Biochemist: The target is a plasmid mobilization protein from Ruminococcus sp.

Target sequence: MGENTRTIQLHFYVTEKENEIIKERMKQTEIINLSHYLRKMAISGEIFHLDMTDIKNVSRLLNSCSNNLNQYVRLAHETGSIYETDIEDLNERLTEVAKQFKVILKGFVKLMSMADDN

Starting nanobody, numbered sequentially along the chain: QVQLQESGGGLVQAGGSLRLSCAASGRIPLIPTMGWFRQAPGKEREFVTAIDEIYDSTNYADSVKGRFTISRDNAKNTAYLQMNSLKPEDTAVYYCAGSTSLNTRLEGDFDYWGQGTQVTVSS

The two are predicted to dock like this:
Amino acid sequence: MGENTRTIQLHFYVTEKENEIIKERMKQTEIINLSHYLRKMAISGEIFHLDMTDIKNVSRLLNSCSNNLNQYVRLAHETGSIYETDIEDLNERLTEVAKQFKVILKGFVKLMSMADDN
Amino acid sequence: QVQLQESGGGLVQAGGSLRLSCAASGRIPLIPTMGWFRQAPGKEREFVTAIDEIYDSTNYADSVKGRFTISRDNAKNTAYLQMNSLKPEDTAVYYCAGSTSLNTRLEGDFDYWGQGTQVTVSS
């Protein structure tokens, strides 16, 4: 019968500021044992990775769609299309999607800078 | 189509100041980096400065650092370049540019370009 005995010791240094942050984050949980907290965070946590290529591609797609909708809005206005208001609404919704994407991106880069304290 | 239009160029005495504006016509839903490039007669276009809305960061070419300040009004989709302590070597056509890349200063990363505005600094 196999036992899962902890026999490997991990060592690393932290600054005083880093230690204060770790302690504060641990207080926000029900975990009082530091080793247990660190194992849970390291095993179950996720490291955020932003792929700049994907961000660039999404940005280009949003801008391209917006450009096309702007052309359709102009055409609908010039021709008196009954769909002019619907196309304008879509254009506004796309603008809001882009705004929310910026909010998400700003949140991610802020989190990454907090983890990468120099 | 995203259209960028520069304004505020002109003739100024050495040591003087100018403020350039770059207004986006229509909608620009997501242009994280906006910047300025310049091209003097007979020279290749060179990076001047850029501002990134996502990182909240600015980048300056060494030749303009401390003299030029870039800012951005996201509500108006307008970038500004305050140019102080101007020198004759600052004489160039200044181009506003926008990029979907984050925090870039590479000319090839900029997808949107203005038509340029002339800045002339007399000695």
């Amino acid at each position: 019968m196999g036992e899962n005995t902890r026999t490997i010791q991990l060592h690393f240094y932290v600054t005083e500021k880093e230690n204060e942050i770790i302690k504060e984050r641990m207080k926000q949980t029900e975990i009082i044992n530091l080793s247990h907290y660190l194992r849970k965070m390291a095993i179950s946590g996720e490291i955020f990775h932003l792929d700049m290529t994907d961000i660039k591609n999404v940005s280009r797609l949003l801008n391209s769609c917006s450009n096309n909708l702007n052309q359709y809005v102009r055409l609908a206005h010039e021709t008196g299309s009954i769909y002019e208001t619907d196309i304008e609404d879509l254009n506004e919704r796309l603008t809001e999607v882009a705004k929310q994407f910026k909010v998400i991106l700003k949140g991610f880069v802020k989190l990454m800078s907090m983890a990468d304290d120099n | 189509q995203v259209q960028l239009q520069e304004s505020g160029g002109g003739l100024v005495q050495a040591g003087g100041s100018l403020r350039l504006s770059c207004a986006a016509s229509g909608r620009i839903p997501l242009i994280p980096t906006m910047g300025w490039f310049r091209q003097a007669p007979g020279k290749e276009r060179e990076f001047v400065t850029a501002i990134d809305e996502i990182y909240d960061s600015t980048n300056y070419a060494d030749s303009v650092k401390g003299r030029f300040t870039i800012s951005r009004d996201n509500a108006k989709n307008t970038a500004y370049l305050q140019m102080n302590s101007l020198k004759p070597e600052d004489t160039a056509v200044y181009y506003c540019a926008g990029s979907t890349s984050l925090n870039t200063r590479l000319e090839g990363d900029f997808d949107y370009w203005g038509q340029g505005t002339q800045v002339t600094v007399s000695s």

All structures and outcomes here are model predictions, untested by experiment.

How does Pro29Arg/Thr100Ala/Tyr112Gln in the nanobody look for binding?

Structural biologist: Very poor; predicted binding deteriorates sharply. In the starting design, our template, CDR1's Pro29 rests against target Asn63 and Ser66. In CDR3, Thr100 meets target Ser59 and Arg60, and Tyr112 hydrogen-bonds to target Asn63. The variant has no reliable pose, so I cannot single out a swap.

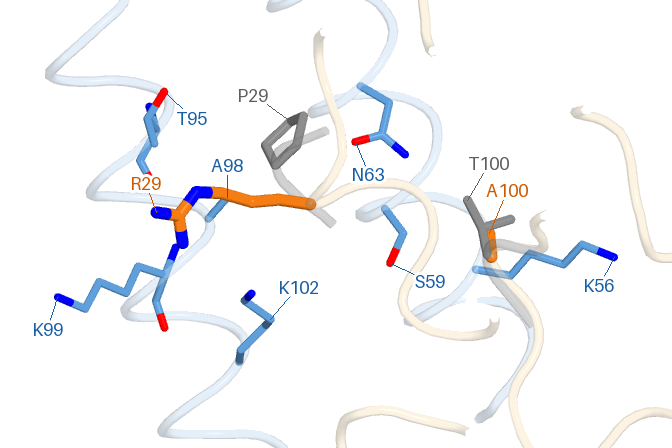
Pro29Arg and Thr100Ala laid onto the template's pose near target Ser59 and Asn63, with old side chains gray, new ones orange and target residues blue. Here and below, any dashes link polar atoms that lie close in one sampled model; some don't hold up in repeat predictions, and the text doesn't count them.

Biochemist: Summarise the binding consequence of Pro29Leu/Leu30Ile/Pro32Phe.

Structural biologist: Enhanced binding is predicted, and this becomes the template. All three sit in CDR1. Leu29 keeps target Ser66, reaches Leu94, Thr95 and Ala98, and forms backbone hydrogen bonds with Asn63 and Lys102. Ile30 adds target Leu62 and Ala98 to leucine's contacts. Phe32 lies against target Ile55, Ser59 and Leu105, where proline had no steady partner. Together they probably bury more nonpolar helix surface, outweighing a few contacts lost elsewhere.

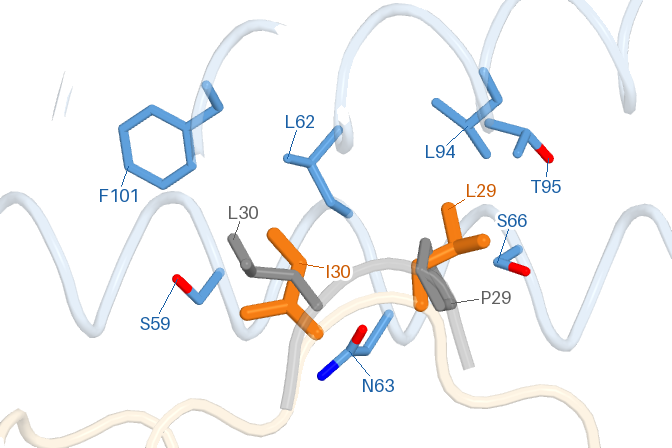
Pro29Leu and Leu30Ile with target Leu62, Asn63, Leu94 and Phe101.

Biochemist: Is Ile30Leu/Ser101Leu/Leu102Ile/Phe110Tyr predicted to bind more strongly?

Structural biologist: No, it appears to bind far more weakly, with no dependable pose. In the template's CDR3, Ser101 hydrogen-bonds to target Lys56, Leu102 touches target Met52, and Phe110 has no lasting contact. Leucine at 101 lacks the hydroxyl, which may matter, though Ile30 changes too.

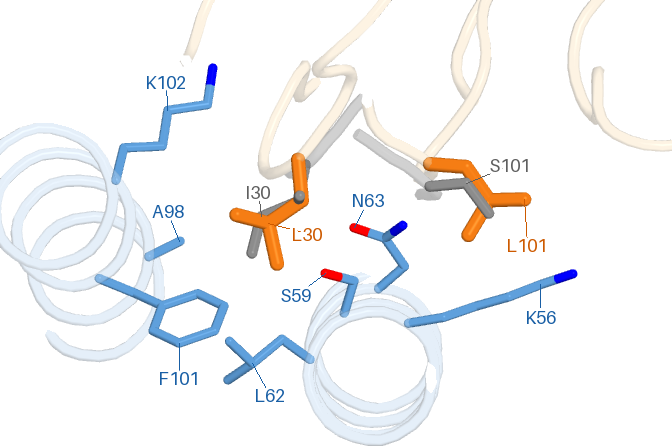
Ile30Leu and Ser101Leu with target Lys56, Leu62 and Phe101.

Biochemist: Does binding get worse or better with Thr100Phe/Asp109Tyr/Asp111Ser?

Structural biologist: Much worse, the model suggests, and it cannot place the variant. All three original CDR3 residues engage target Lys56: Thr100 by a hydrogen bond, Asp109 by a backbone hydrogen bond and Asp111 by a salt bridge. Removing two negative charges beside a lysine plausibly contributes.

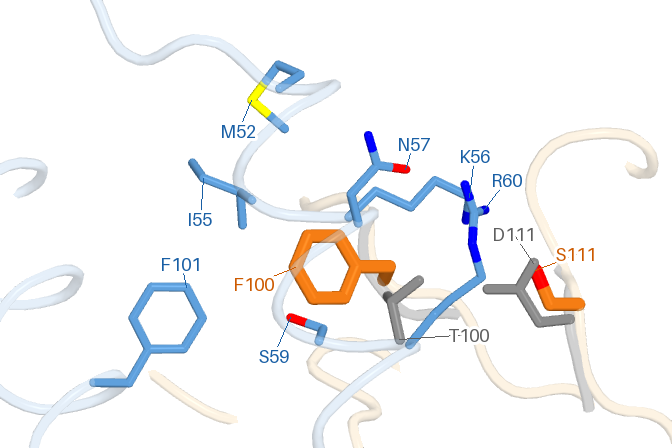
Thr100Phe and Asp111Ser laid onto the template's pose near target Lys56, Ser59 and Arg60.

Biochemist: How does Leu102Phe look?

Structural biologist: Unremarkable, with predicted binding about unchanged, so the template stays. Leucine touches only target Met52, whereas the ring also reaches Leu50, Ile55, Leu105 and Val109. However, binder Arg27 loses its hydrogen bonds to target Asn91, and binder Phe32 leaves target Ser59. Gains and losses may cancel.

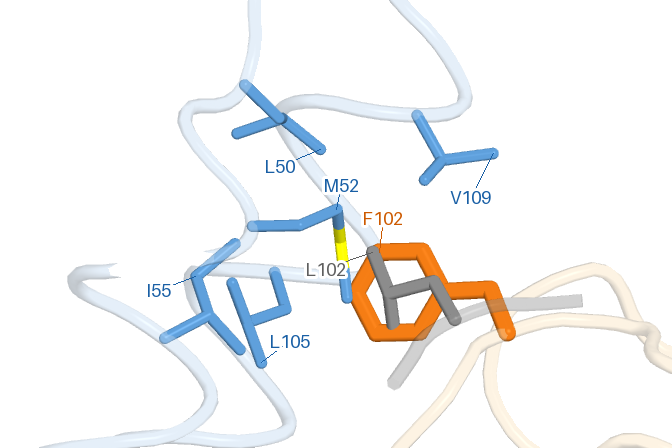
Leu102Phe with target Leu50, Met52, Ile55, Leu105 and Val109.

Biochemist: Summarise the effect of Ile30Leu/Ile54Ser/Thr100Tyr.

Structural biologist: Greatly reduced binding is predicted, without a trustworthy pose. CDR2's Ile54 sits against target Lys102, Leu105, Lys106 and Val109, a surface that small, polar serine would cover poorly. Tyrosine might also crowd target Ser59, but neither explanation can be separated from the swap at 30.

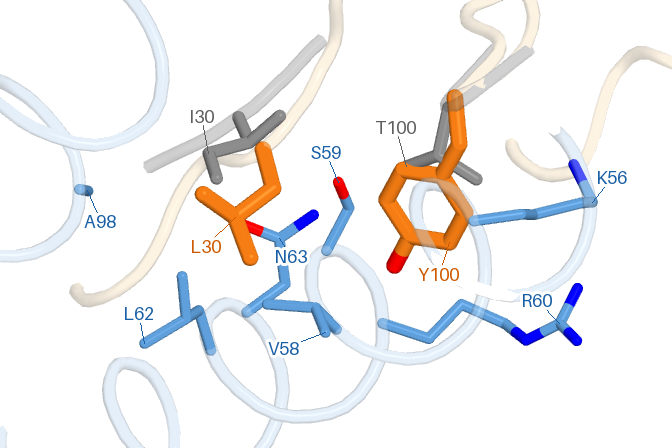
Ile30Leu and Thr100Tyr laid onto the template's pose near target Ser59, Arg60 and Leu62.

Biochemist: Is Leu102Thr expected to bind more strongly?

Structural biologist: No, it appears to bind more weakly. Threonine still touches target Met52, while binder Ile54 loses contact with target Lys102. I infer that a shorter, more polar side chain suits this hydrophobic patch less well than leucine or phenylalanine.

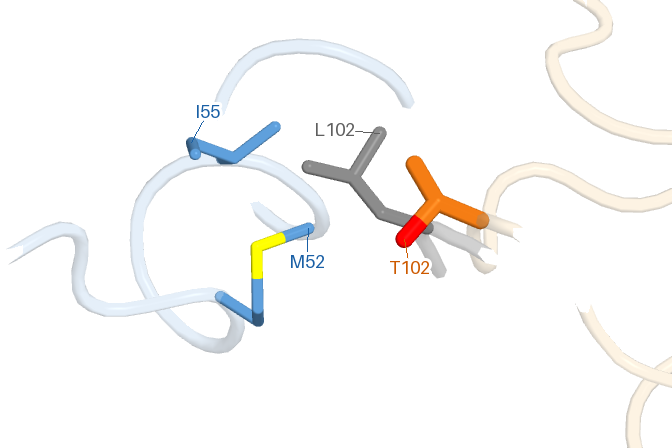
Leu102Thr with target Met52 and Ile55.

Biochemist: Is binding worse or better with Ile28Phe/Tyr55Phe/Leu102Glu?

Structural biologist: Far worse, most likely, as no convincing pose emerges. CDR1's Ile28 only grazes target Asn63, and CDR2's Tyr55 rests on target Val109. Glutamate at 102 would bring a charge to the nonpolar patch around target Met52, a plausible but unproven cause.

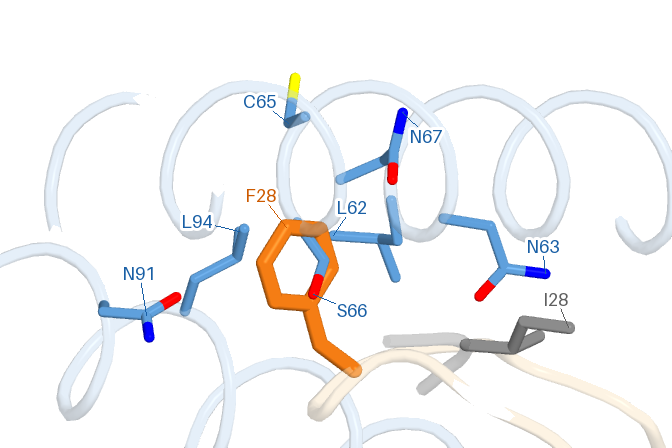
Ile28Phe laid onto the template's pose near target Asn63, Ser66 and Asn67.

Biochemist: How does Leu29Asn/Glu53Trp/Leu102Met look?

Structural biologist: Very poor; computed binding falls steeply and the pose is unresolved. Methionine keeps position 102 hydrophobic, but asparagine puts a polar group where Leu29 covers target Leu94 and Ala98. Tryptophan removes the salt bridges from CDR2's Glu53 to target Lys102 and Lys106. Either could be costly.

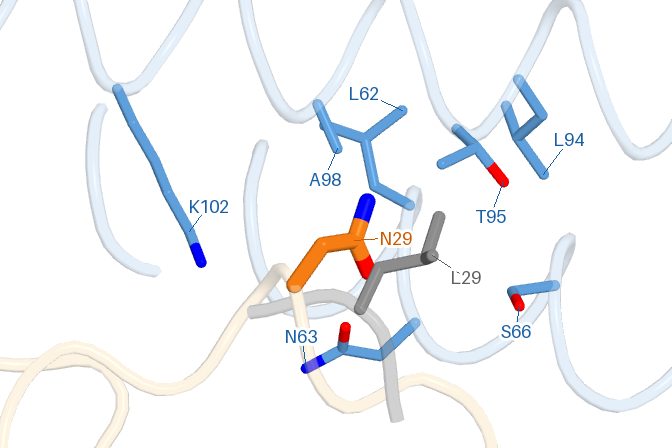
Leu29Asn laid onto the template's pose near target Ser66, Leu94 and Ala98.

Biochemist: Summarise the consequence of Ile30Val/Ser99Asn/Leu102Val/Asp111Asn.

Structural biologist: Much weaker predicted binding, with no credible pose. CDR3's Ser99 merely brushes target Lys56, but neutralising Asp111 removes a salt bridge to that lysine. The valines also shorten two hydrophobic side chains at the interface. Their separate effects are unknown here.

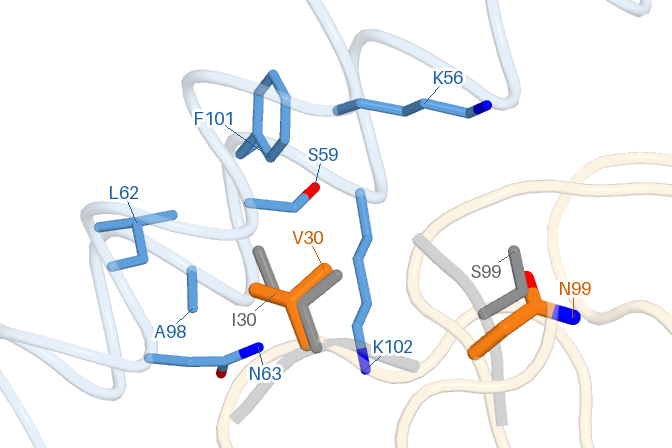
Ile30Val and Ser99Asn with target Lys56, Leu62 and Phe101.

Biochemist: Is Phe32Ser/Glu53Pro/Ser101Lys predicted to bind more strongly?

Structural biologist: No, it appears far weaker, and its placement is uncertain. It gives up the ring against target Ile55 and Leu105 and the acid pairing with target Lys102 and Lys106. It also replaces a hydrogen-bond partner of target Lys56 with a like charge. Any of these could hurt.

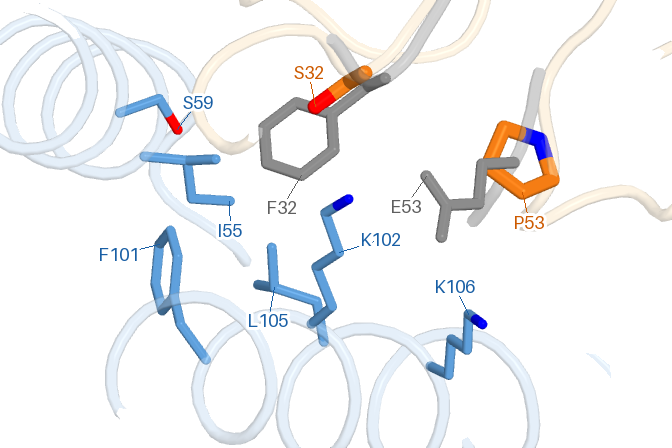
Phe32Ser and Glu53Pro laid onto the template's pose near target Ile55, Lys102, Leu105 and Lys106.

Biochemist: Does Ile30Val/Tyr55Arg/Thr100Gly/Ser101Ala make binding worse or better?

Structural biologist: Much worse, by prediction, with no settled pose. Glycine and alanine remove the hydroxyls beside target Lys56, and glycine leaves no side chain to meet target Ser59. Arginine brings positive charge to target Val109, near the target's lysines. I cannot apportion the loss.

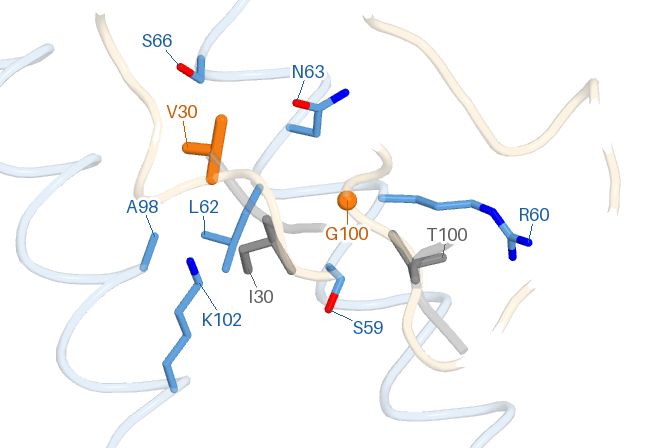
Ile30Val and Thr100Gly with target Ser59, Arg60 and Leu62.

Biochemist: How does Glu53Leu/Tyr55Phe/Thr100Ile look?

Structural biologist: Very poor; predicted binding drops heavily, and no pose is secure. Phenylalanine retains a ring for target Val109, but isoleucine lacks Thr100's hydroxyl, and leucine cannot form Glu53's salt bridges. Each variant replacing Glu53 has fared badly, though always alongside other swaps.

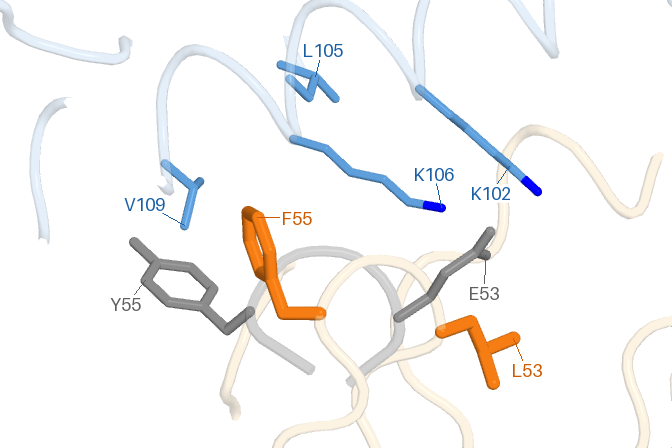
Tyr55Phe and Glu53Leu laid onto the template's pose near target Lys102, Lys106 and Val109.

Biochemist: Summarise the effect of Thr100Leu.

Structural biologist: Enhanced predicted binding, making this the template. Leucine gives up the hydrogen bond to target Lys56, keeps Ser59 and adds contact with Arg60. Binder Arg27 also loses a hydrogen bond to the backbone of target Asn91. Nonpolar packing seems worth more here than threonine's hydroxyl. Shape may matter too, since variants carrying isoleucine or aromatic rings here fare badly, albeit with other swaps.

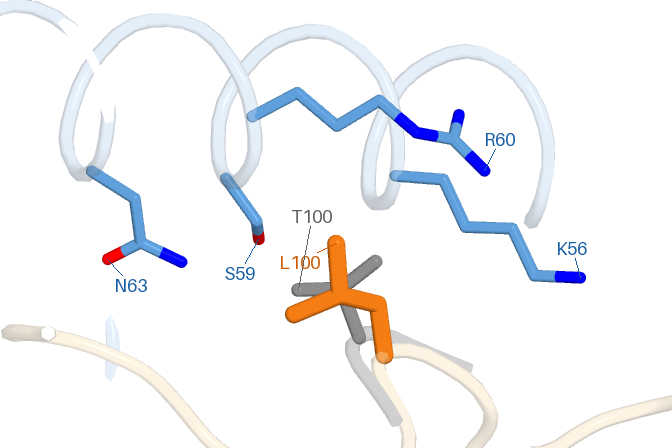
Thr100Leu with target Lys56, Ser59, Arg60 and Asn63.

Biochemist: Is Gly26Glu/Leu102Phe/Leu106Phe/Tyr112Phe predicted to bind more strongly?

Structural biologist: Yes, it appears to, and it becomes the template. CDR1's Glu26 gains a backbone hydrogen bond with target Asn70, while binder Arg27 shifts from that residue to target Asn67. Phe102 extends beyond target Met52 to Ile55, Leu105 and Val109. CDR3 position 106 has no steady contact before or after, and Phe112 only skims target Asn63, losing tyrosine's hydrogen bond. Leu102Phe alone is neutral on the earlier template, so I can only credit the combination.

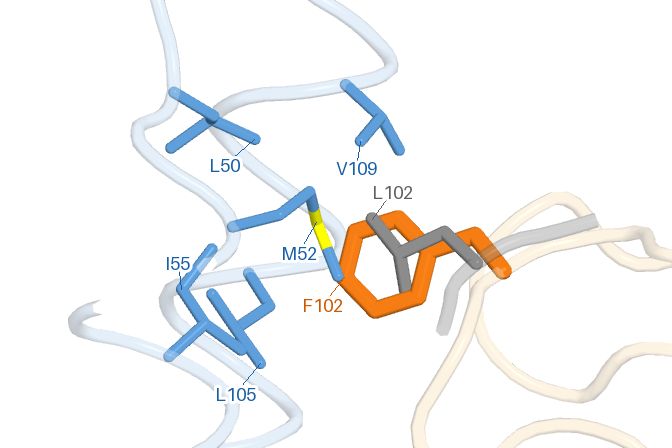
Leu102Phe with target Met52, Ile55, Leu105 and Val109.

Biochemist: Does binding get worse or better with Ile30Val alone?

Structural biologist: Most likely neither, so Ile30 stays. Valine keeps target Ser59, Leu62 and the backbone hydrogen bond with Asn63, but loses Ala98, Phe101 and Lys102. Binder Arg27 also approaches the like charge of target Arg74. The contacts do not explain why this costs so little.

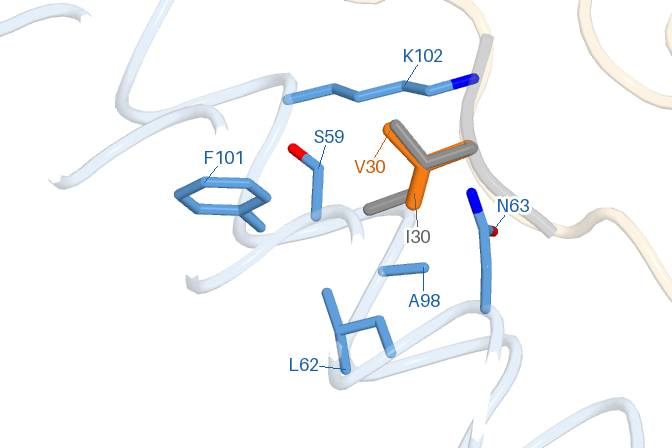
Ile30Val with target Ser59, Leu62, Asn63 and Phe101.

Biochemist: How does Leu100Ser look?

Structural biologist: Very poor; predicted binding deteriorates greatly. Leucine presses against target Ser59, whereas serine hardly reaches Lys56, Ser59 or Asn63. CDR1 changes too: Glu26 loses target Asn70, Arg27 loses target Asn67, and Ile30 trades target Phe101 for packing against Asn63. Leucine's bulk may help seat both loops.

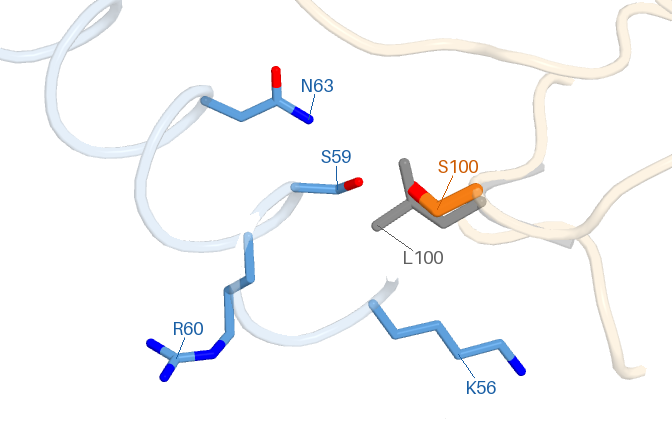
Leu100Ser with target Lys56, Ser59, Arg60 and Asn63.

Biochemist: Which design comes out best overall?

Structural biologist: The one carrying Gly26Glu/Pro29Leu/Leu30Ile/Pro32Phe/Thr100Leu/Leu102Phe/Leu106Phe/Tyr112Phe. It is predicted to bind far better than the start, with moderate confidence in its interface.

Its sequence: QVQLQESGGGLVQAGGSLRLSCAASERILIIFTMGWFRQAPGKEREFVTAIDEIYDSTNYADSVKGRFTISRDNAKNTAYLQMNSLKPEDTAVYYCAGSLSFNTRFEGDFDFWGQGTQVTVSS

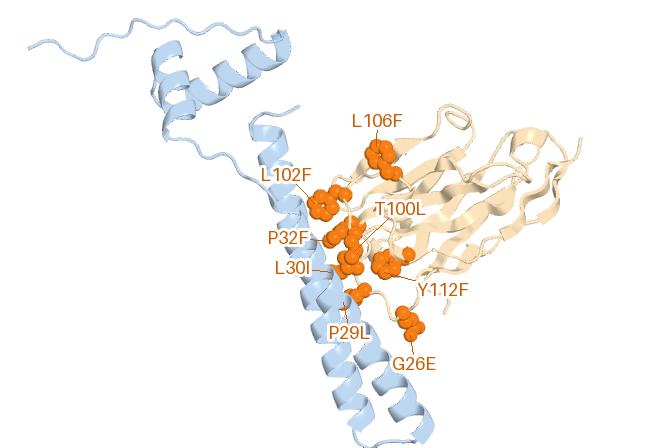
The whole final complex, with the target pale blue, the binder pale orange and side chains differing from the start as orange spheres.

Biochemist: What does this target want from a binder?

Structural biologist: The predictions favor hydrophobic coverage of its helices. In CDR1, that means Leu29 against target Leu94 and Ala98, isoleucine or valine at 30 against target Leu62, and Phe32 against target Ile55 and Leu105. CDR2's Ile54 and Tyr55 cover target Val109. CDR3 does best with leucine at 100, against target Ser59, and leucine or phenylalanine at 102, against target Met52.

Around that core, they favor keeping Glu53 opposite target Lys102 and Lys106, Ser101 beside target Lys56, and CDR1's backbone hydrogen bonds with target Asn63. The clearest things to avoid are serine at 100 and threonine at 102. Removing the binder's acids or adding positive charge near the target's lysines also looks unfavorable, although that evidence comes only from combined swaps.